# A minibinder for a Flavobacterium DUF2528 protein, swap by swap

The target is a DUF2528 family protein from Flavobacterium.

Target sequence: MAIKKYTVEVTRVDEYQIEIDDAIYTDDVIEQWSESFYETEEDTRQEDFVKHLAKAMTSGGIKEGLEGFGYVKQKHDNMEAGNLLTQYTSQSKKVTEEEYSPGLFVNIINHDNDYDTEIFTNEK

Starting binder sequence: SLIEALLRAEGSGERMFLLRRAKGEVLALTPEEIVERVGVPEEERPAKVRMLRYYKALAENMQ

Backbone model:
């Protein structure tokens, strides 16, 4: 019997530029959001909020309505509104202007496109 | 009602669309009043109240 065992780590690097209207997403708004969704700390509310958004895009996908965030409009080449990448869902549904969350925009630098692997030998 | 539909919406886009339409009621009533008037089951009320606090805070800044 010649079974061999490998441990392999896969690292994916996604990168987003997130724009947020801080007149809408004040510390109070984000604190209330945290009561239902994910933790944010008092001194870093907005930073934590955008980190959660980035994580949601990586885990849930860029063409999906994201729990706690909704549909986030994507920008394209210094353009605003109507970014083609987020206009249609993975099920080919057109996202209407009124379905987008207010004051949240993303420019996708890398998504699901930059992978590295590392292999570790388990000598046991 | 629109606010009842908001509480029962399953899609993220639907919830945002309905929030925009129900904004007046969301701003006019407390979350506790809303869940009582809509008849939210008692076991679901704490979660719905928390969500409504967020919707209310968001709606206040969208004006």

Every complex here is a computed model, and every binding outcome is predicted from those models rather than measured.

## The binder's helices 4 and 2

Q: Binder Tyr54, on helix 4, rests against target Val29, Gln32, Trp33 and Phe37. What does Tyr54Leu do?

A: It ranks far lower than the starting design, which remains the parent sequence, the one on which swaps are made. The variant cannot be placed reliably on the target. In this particular sequence, the broad ring may be needed to seat helix 4 on a largely hydrophobic patch.

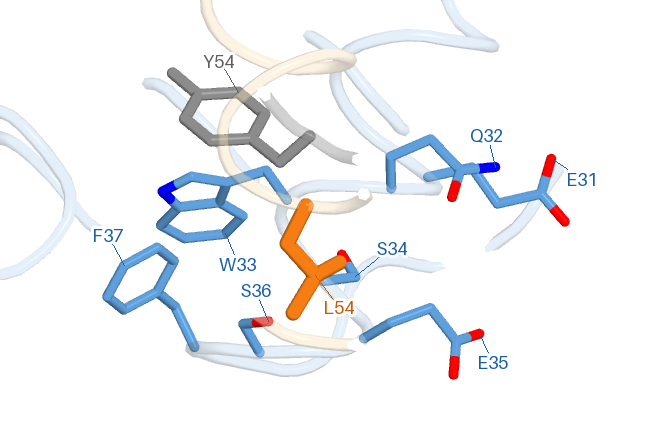
Tyr54Leu is overlaid on the parent's pose, with the old side chain gray, the new one orange, and target residues including Gln32, Trp33 and Phe37 blue. In every panel, a dashed line is a polar contact in that particular model; the text goes by what most predictions agree on, which may be fewer bonds.

Q: Binder Gly24, on helix 2, has no lasting contact with the target. How does Gly24Pro fare?

A: It is inferior by the score. Pro24 also stays clear of the target, but binder Met16 loses target Glu99, Ser101 and Pro102, while binder Ser12 and Tyr54 gain hydrogen bonds to the backbone of target Gly68. Proline lacks the amide hydrogen a helix uses, so it may distort helix 2.

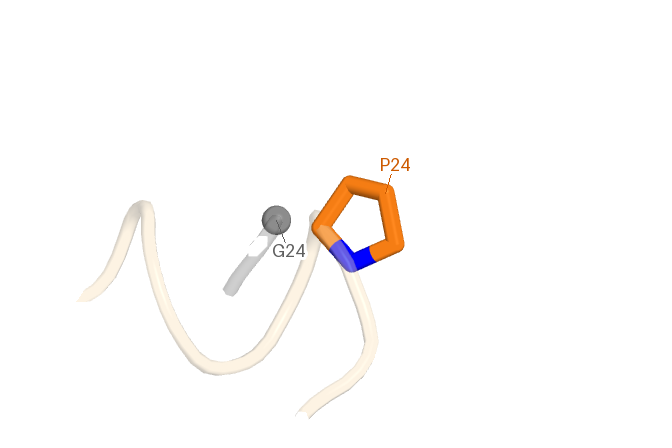
Gly24Pro is shown with no target residue near enough to draw.

Q: Binder Asn61, on helix 4, touches target Ile24 and hydrogen-bonds to its backbone and to target Thr26. What follows from Asn61Gln?

A: The swap is expected to hurt badly, and no dependable binding pose emerges. Glutamine carries the same amide one carbon farther out, which suggests that reach matters at this site.

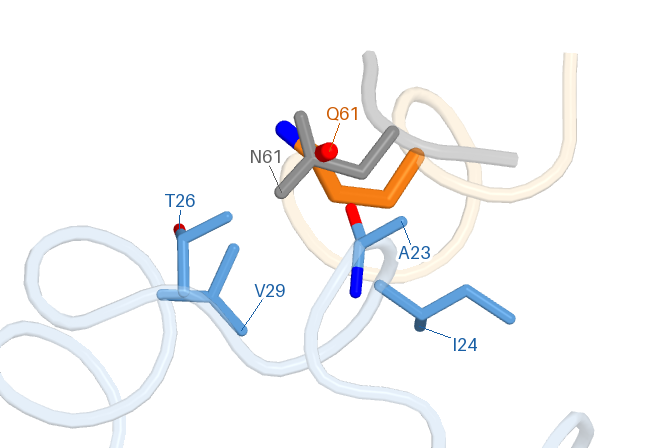
Asn61Gln appears beside target Ala23, Ile24, Thr26 and Val29.

## Around target Glu98 and Trp33

Q: On helix 2, binder Phe17 lies against target Glu98, and binder Arg21 forms a salt bridge with it. What about Phe17Leu + Arg21Tyr?

A: The pair ranks higher and becomes the parent sequence. Leu17 contacts target Glu98 and Glu99, while Tyr21 only grazes Glu98. Elsewhere, binder Ser12 gains a hydrogen bond to the backbone of target Gly68, and binder Asn61 loses its bond to target Thr26. Leucine may fit the glutamates' carbon stems better, but this step alone cannot divide the credit.

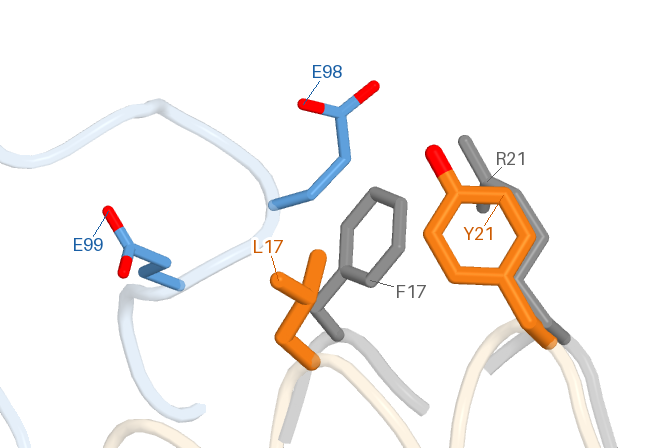
Phe17Leu + Arg21Tyr is drawn with target Glu98 and Glu99.

Q: In this new parent, binder Tyr54 still covers target Val29, Gln32, Trp33 and Phe37. How does Tyr54Leu fare here?

A: It is far inferior by the score. Leu54 retains only Gln32 and Trp33. Binder Arg15 picks up target Phe69, but binder Ser12 and Met51 lose their hydrogen bonds to target Gly68 and Ser36, respectively. In this background, leucine seems to cover too little of the patch.

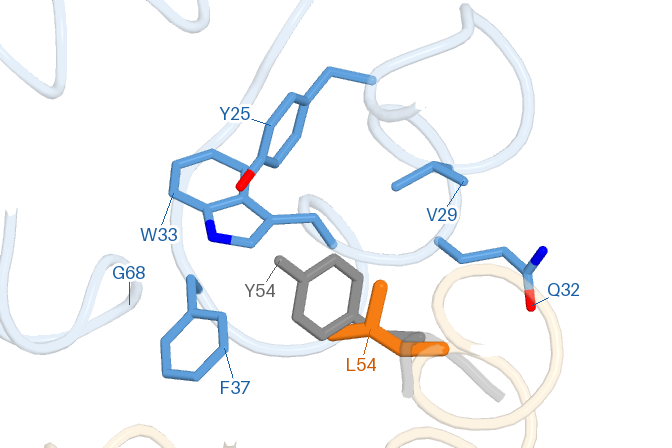
Tyr54Leu is shown among target Tyr25, Val29, Gln32, Trp33, Phe37 and Gly68.

Q: Binder Arg20, on helix 2, leans on target Glu98 and hydrogen-bonds to the backbones of target Glu98 and Tyr100, while binder Tyr54 occupies the Trp33 patch. What comes of Arg20Gln + Tyr54Asp?

A: This variant ranks far lower, and its position on the target is uncertain. Glutamine shortens a hydrogen-bond donor, and aspartate brings charge to a hydrophobic surface. Either or both could be responsible.

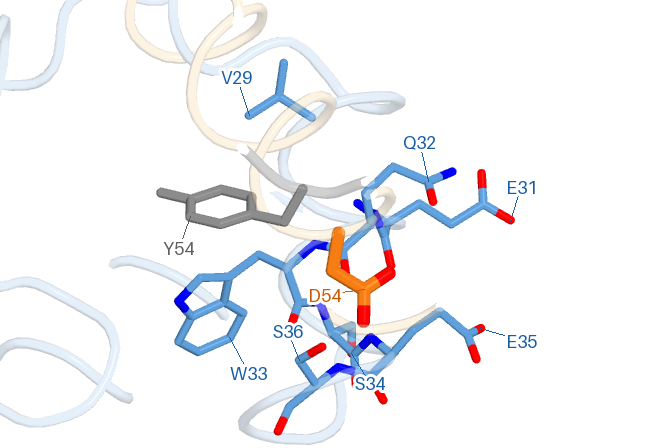
Tyr54Asp is overlaid on the parent's pose near target Val29, Gln32, Trp33 and Ser36.

Q: Suppose binder Arg20, with its bonds to the target backbone at Glu98 and Tyr100, changes alone. What does Arg20His do?

A: It ranks about level, and the parent keeps arginine. His20 still lies against Glu98 and bonds to its backbone, though the Tyr100 bond is gone. Holding Glu98 may therefore be the more important job.

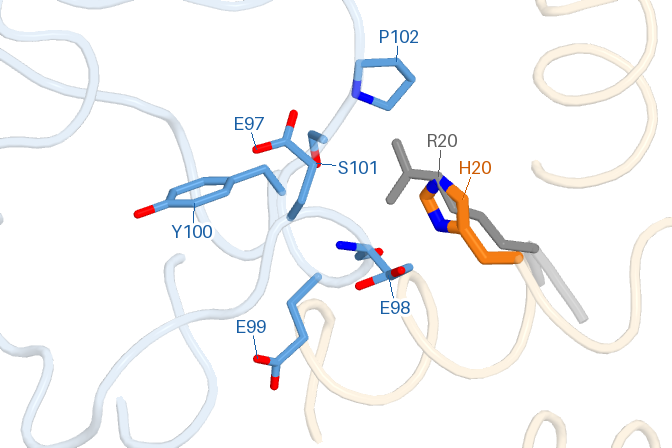
Arg20His faces the target stretch from Glu97 to Pro102.

Q: Binder Tyr21 makes only glancing contact with target Glu98. What happens with Tyr21Arg?

A: The swap is superior by the score and is carried forward. The salt bridge to Glu98 returns, and this charge pairing probably outweighs binder Leu17's lost contact with target Glu99. The new parent sequence differs from the start only by Phe17Leu, so that swap can now be credited with a predicted benefit of its own.

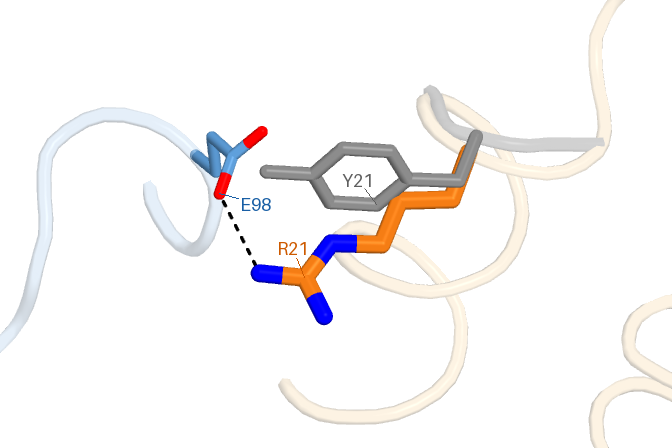
Tyr21Arg is shown next to target Glu98.

## Along the binder's helices 3 and 4

Q: Binder Glu60 sits on helix 4 without a consistent target partner. Where does Glu60Lys rank?

A: It roughly ties with the parent and is not kept. Lys60 finds no partner either, although binder Leu17 regains target Glu99. The reversed charge is probably too far from the target to matter.

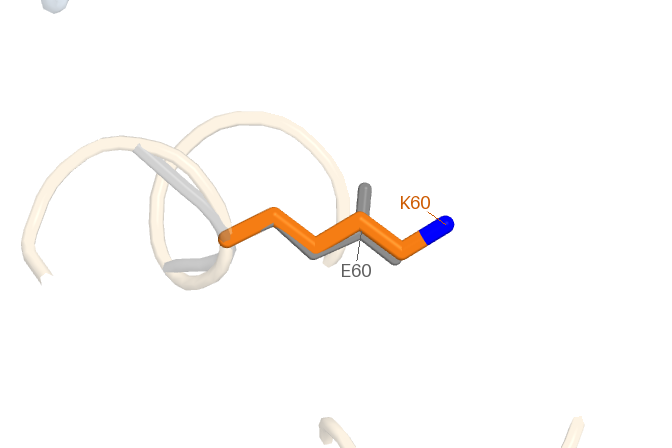
Glu60Lys appears with no target residue within drawing range.

Q: Binder Arg37, on helix 3, likewise has no regular contact with the target. What is expected of Arg37Glu?

A: It is expected neither to help nor to hurt, so the parent stands. Glu37 remains unengaged, and binder Leu17 again picks up target Glu99. An added negative charge seems tolerable here, presumably because it lies away from the target's acidic site.

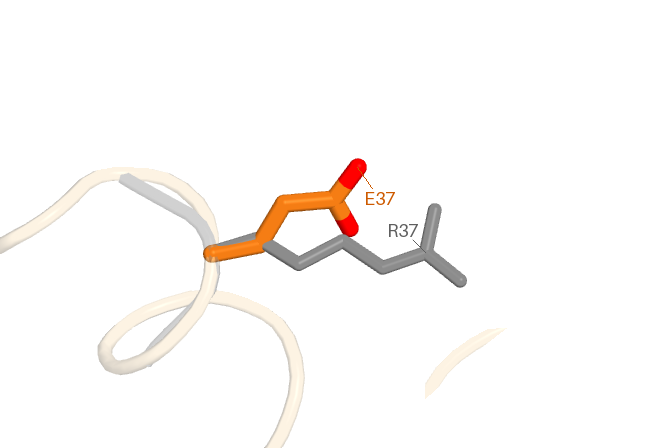
Arg37Glu is pictured without target residues, since none lies close by.

Q: Binder Tyr54 meets target Val29, Gln32, Trp33 and Phe37. What happens when Tyr54Phe removes its hydroxyl?

A: The two designs are comparable by the score, and tyrosine stays. Phe54 touches the same residues, while binder Ser12 shifts its hydrogen bond from the backbone of target Gly68 to that of Leu66. Position 54 appears to work through nonpolar packing, with little need for the hydroxyl.

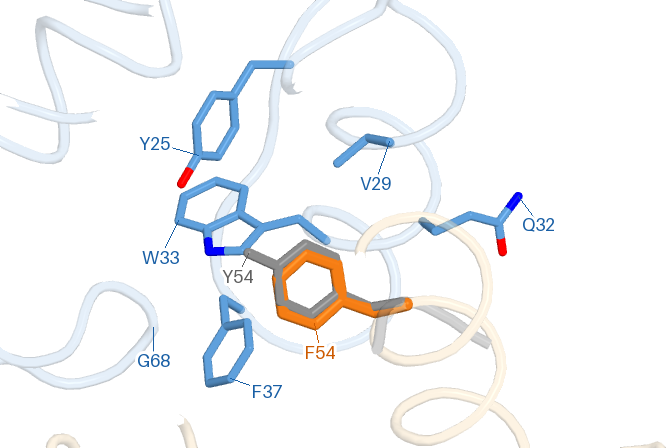
Tyr54Phe is drawn with target residues including Val29, Gln32, Trp33 and Phe37.

Q: Binder Asn61 still sits against target Ile24 and bonds to its backbone. How does Asn61Tyr compare?

A: It ranks far lower, with no trustworthy placement on the target. Together with the glutamine result, this suggests that the site favors a short polar side chain and has little room for a longer one.

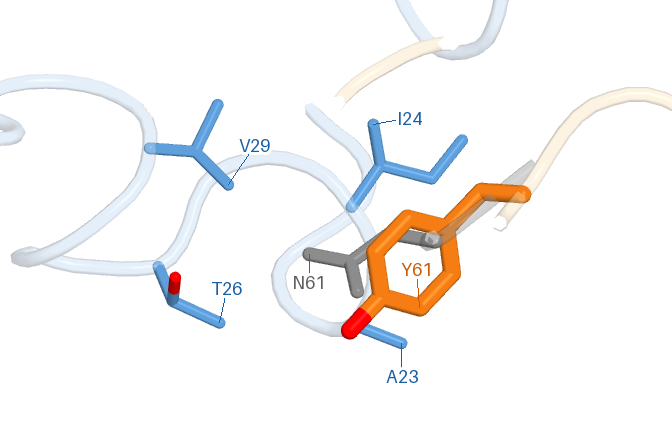
Asn61Tyr is seen alongside target Ala23, Ile24, Thr26 and Val29.

## The target's glycine-rich loop and its surroundings

Q: On helix 2, binder Arg15 forms a salt bridge with target Glu67, and binder Arg20 holds the target backbone at Glu98 and Tyr100. What does Arg15Thr + Arg20Tyr do?

A: The pair is expected to hurt greatly. Neither new residue keeps a stable target contact, and binder Arg21 loses its salt bridge to Glu98. Binder Gly11 gains backbone hydrogen bonds with target Gly68 and Gly70, which apparently cannot make up for the lost polar contacts. The effects of the two swaps cannot be separated.

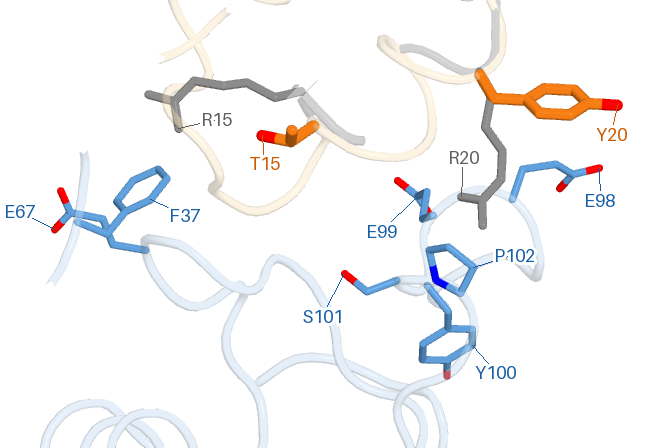
Arg15Thr + Arg20Tyr is shown with target Phe37, Glu67 and Glu98 through Pro102.

Q: The parent now combines Leu17 with Arg21, and its Tyr54 lies on target Val29, Gln32, Trp33 and Phe37. How does Tyr54Leu fare here?

A: It ranks higher and enters the parent sequence. Leu54 keeps Val29, Gln32 and Trp33 and trades Phe37 for target Gly68. Binder Ser12 now touches target Gly65 and bonds to the backbone of Leu66 instead of Gly68. Binder Met16 gains target Phe69 and loses Ser101, and binder Met51 gives up its bond to target Ser36.

The smaller side chain may let the binder settle against the glycine-rich loop. Yet the same swap ranks far lower in parents that differ from this one only by Phe17 or only by Tyr21. Its value depends on helix 2, in a way the contacts do not fully explain.

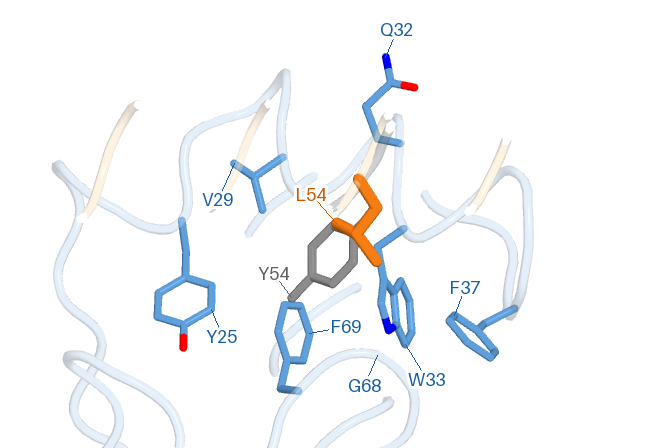
Tyr54Leu appears among target Tyr25, Val29, Gln32, Trp33, Phe37, Gly68 and Phe69.

Q: Binder Arg20 continues to rest on target Glu98 and bond to the target backbone there and at Tyr100. What about Arg20Met?

A: By the score, it is far inferior. Met20 merely brushes Glu98, although binder Met62 gains a contact with target Ile24. Methionine's side chain cannot donate a hydrogen bond as arginine's and histidine's can, which probably explains the difference.

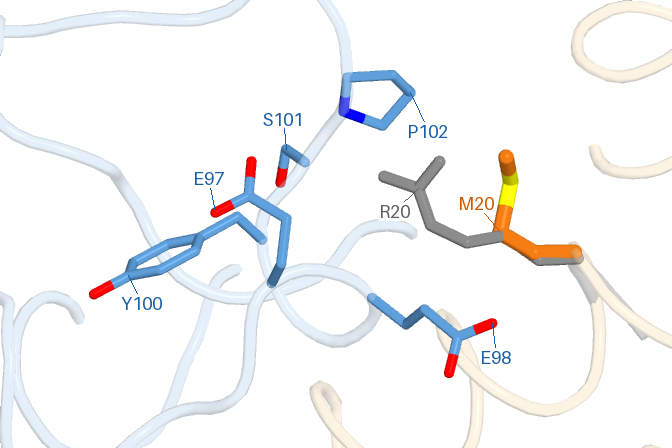
Arg20Met is drawn near target Glu97, Glu98, Tyr100, Ser101 and Pro102.

Q: Binder Ser12, on helix 2, touches target Gly65 and hydrogen-bonds to the backbone of target Leu66. What follows from Ser12His?

A: The variant ranks much lower, and no convincing complex is predicted. An imidazole ring is likely too bulky for a spot where serine approaches the loop's backbone so closely.

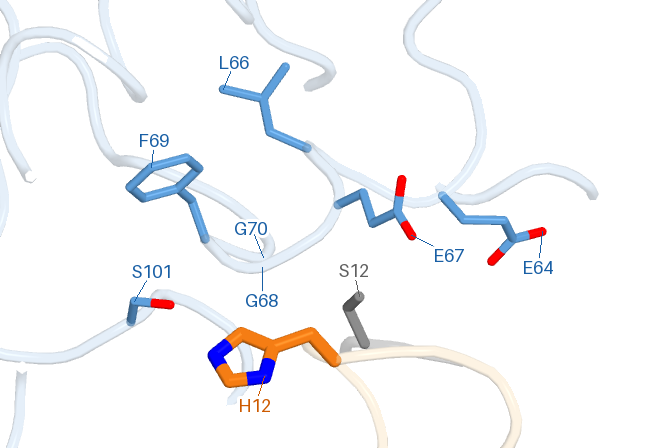
Ser12His is shown by target Glu64, Leu66 through Gly70, and Ser101.

Q: Binder Glu14, on helix 2, only skims target Glu99. What is the effect of Glu14Pro?

A: It is expected to hurt severely. Pro14 makes faint contact with target Tyr71 and Glu99, and binder Ser12 slips off target Gly65. These small changes hardly account for so large a drop, though proline may strain the start of the helix.

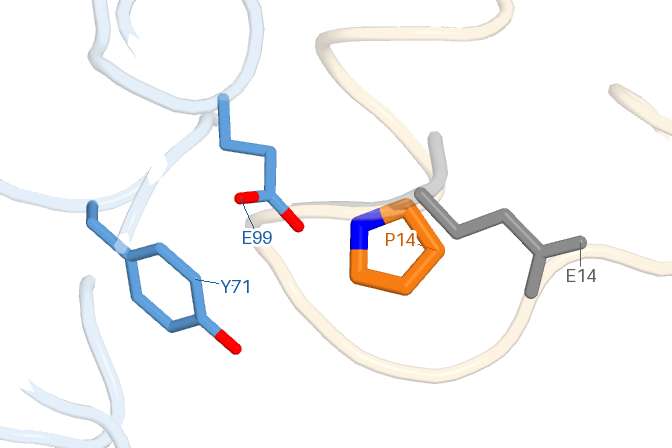
Glu14Pro is pictured with target Tyr71 and Glu99.

Q: Binder Met16, on helix 2, lies among target Phe69, Gly70, Glu99 and Pro102. Where does Met16Leu rank?

A: It ranks far below the parent. Leu16 touches only target Ser101, and binder Leu54 loses target Val29. Although both side chains are hydrophobic, branched leucine probably lacks the reach and flexibility to span these separate stretches of the target.

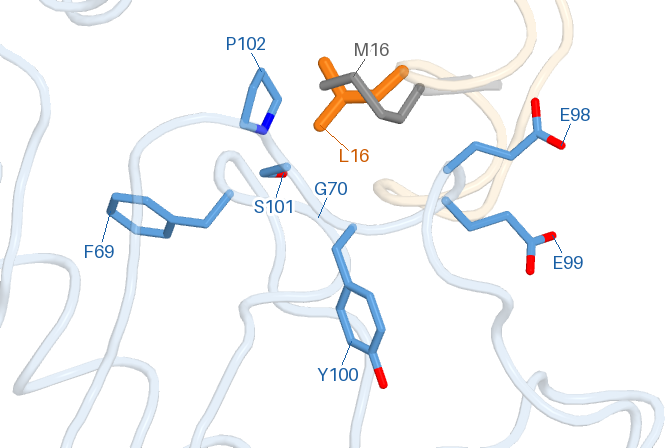
Met16Leu appears with target Phe69, Gly70 and Glu98 through Pro102.

## The whole interface

The best design overall carries Phe17Leu + Tyr54Leu. It ranks far higher than the start, and its interface is predicted with confidence.

Final binder sequence: SLIEALLRAEGSGERMLLLRRAKGEVLALTPEEIVERVGVPEEERPAKVRMLRLYKALAENMQ

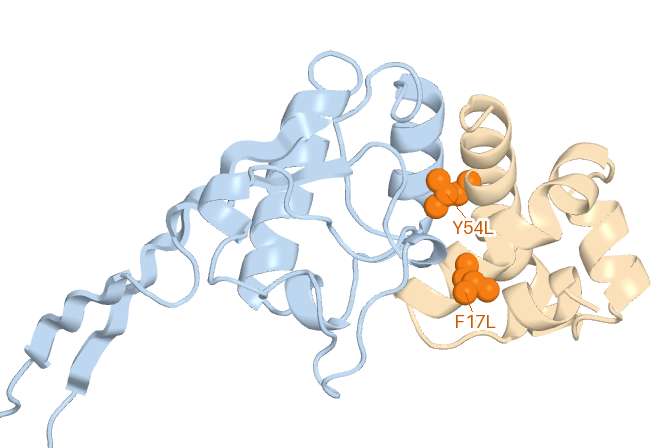
The final complex has the target in pale blue and the binder in pale orange, with the side chains from Phe17Leu + Tyr54Leu as orange spheres.

On binder helix 2, the predictions favor a small polar serine at 12 against target Gly65 and Leu66, and a long, flexible methionine at 16 between target Phe69 and Pro102. Around target Glu98, they favor leucine at binder position 17 for packing, arginine at 21 for a salt bridge, and a hydrogen-bond donor at 20 for the target backbone. Arginine fills that role, and histidine does about as well in the parent where it is tried.

On binder helix 4, they favor the short amide of Asn61 beside target Ile24 and a hydrophobic side chain at 54 over target Val29 and Trp33. Tyrosine and phenylalanine perform alike there. Leucine ranks higher than tyrosine, but among the parents tried, only in the one with both Leu17 and Arg21. Binder Arg50, Met51, Ala57, Leu58 and Met62 also touch the target, though no swap tests them.

The predictions argue against proline in helix 2, larger side chains at 12 or 61, leucine at 16 and a nonpolar side chain at 20. Reversing the charge at binder position 37 or 60 makes little difference. They also favor retrying a rejected swap once the parent sequence has changed, even when that change lies on another helix.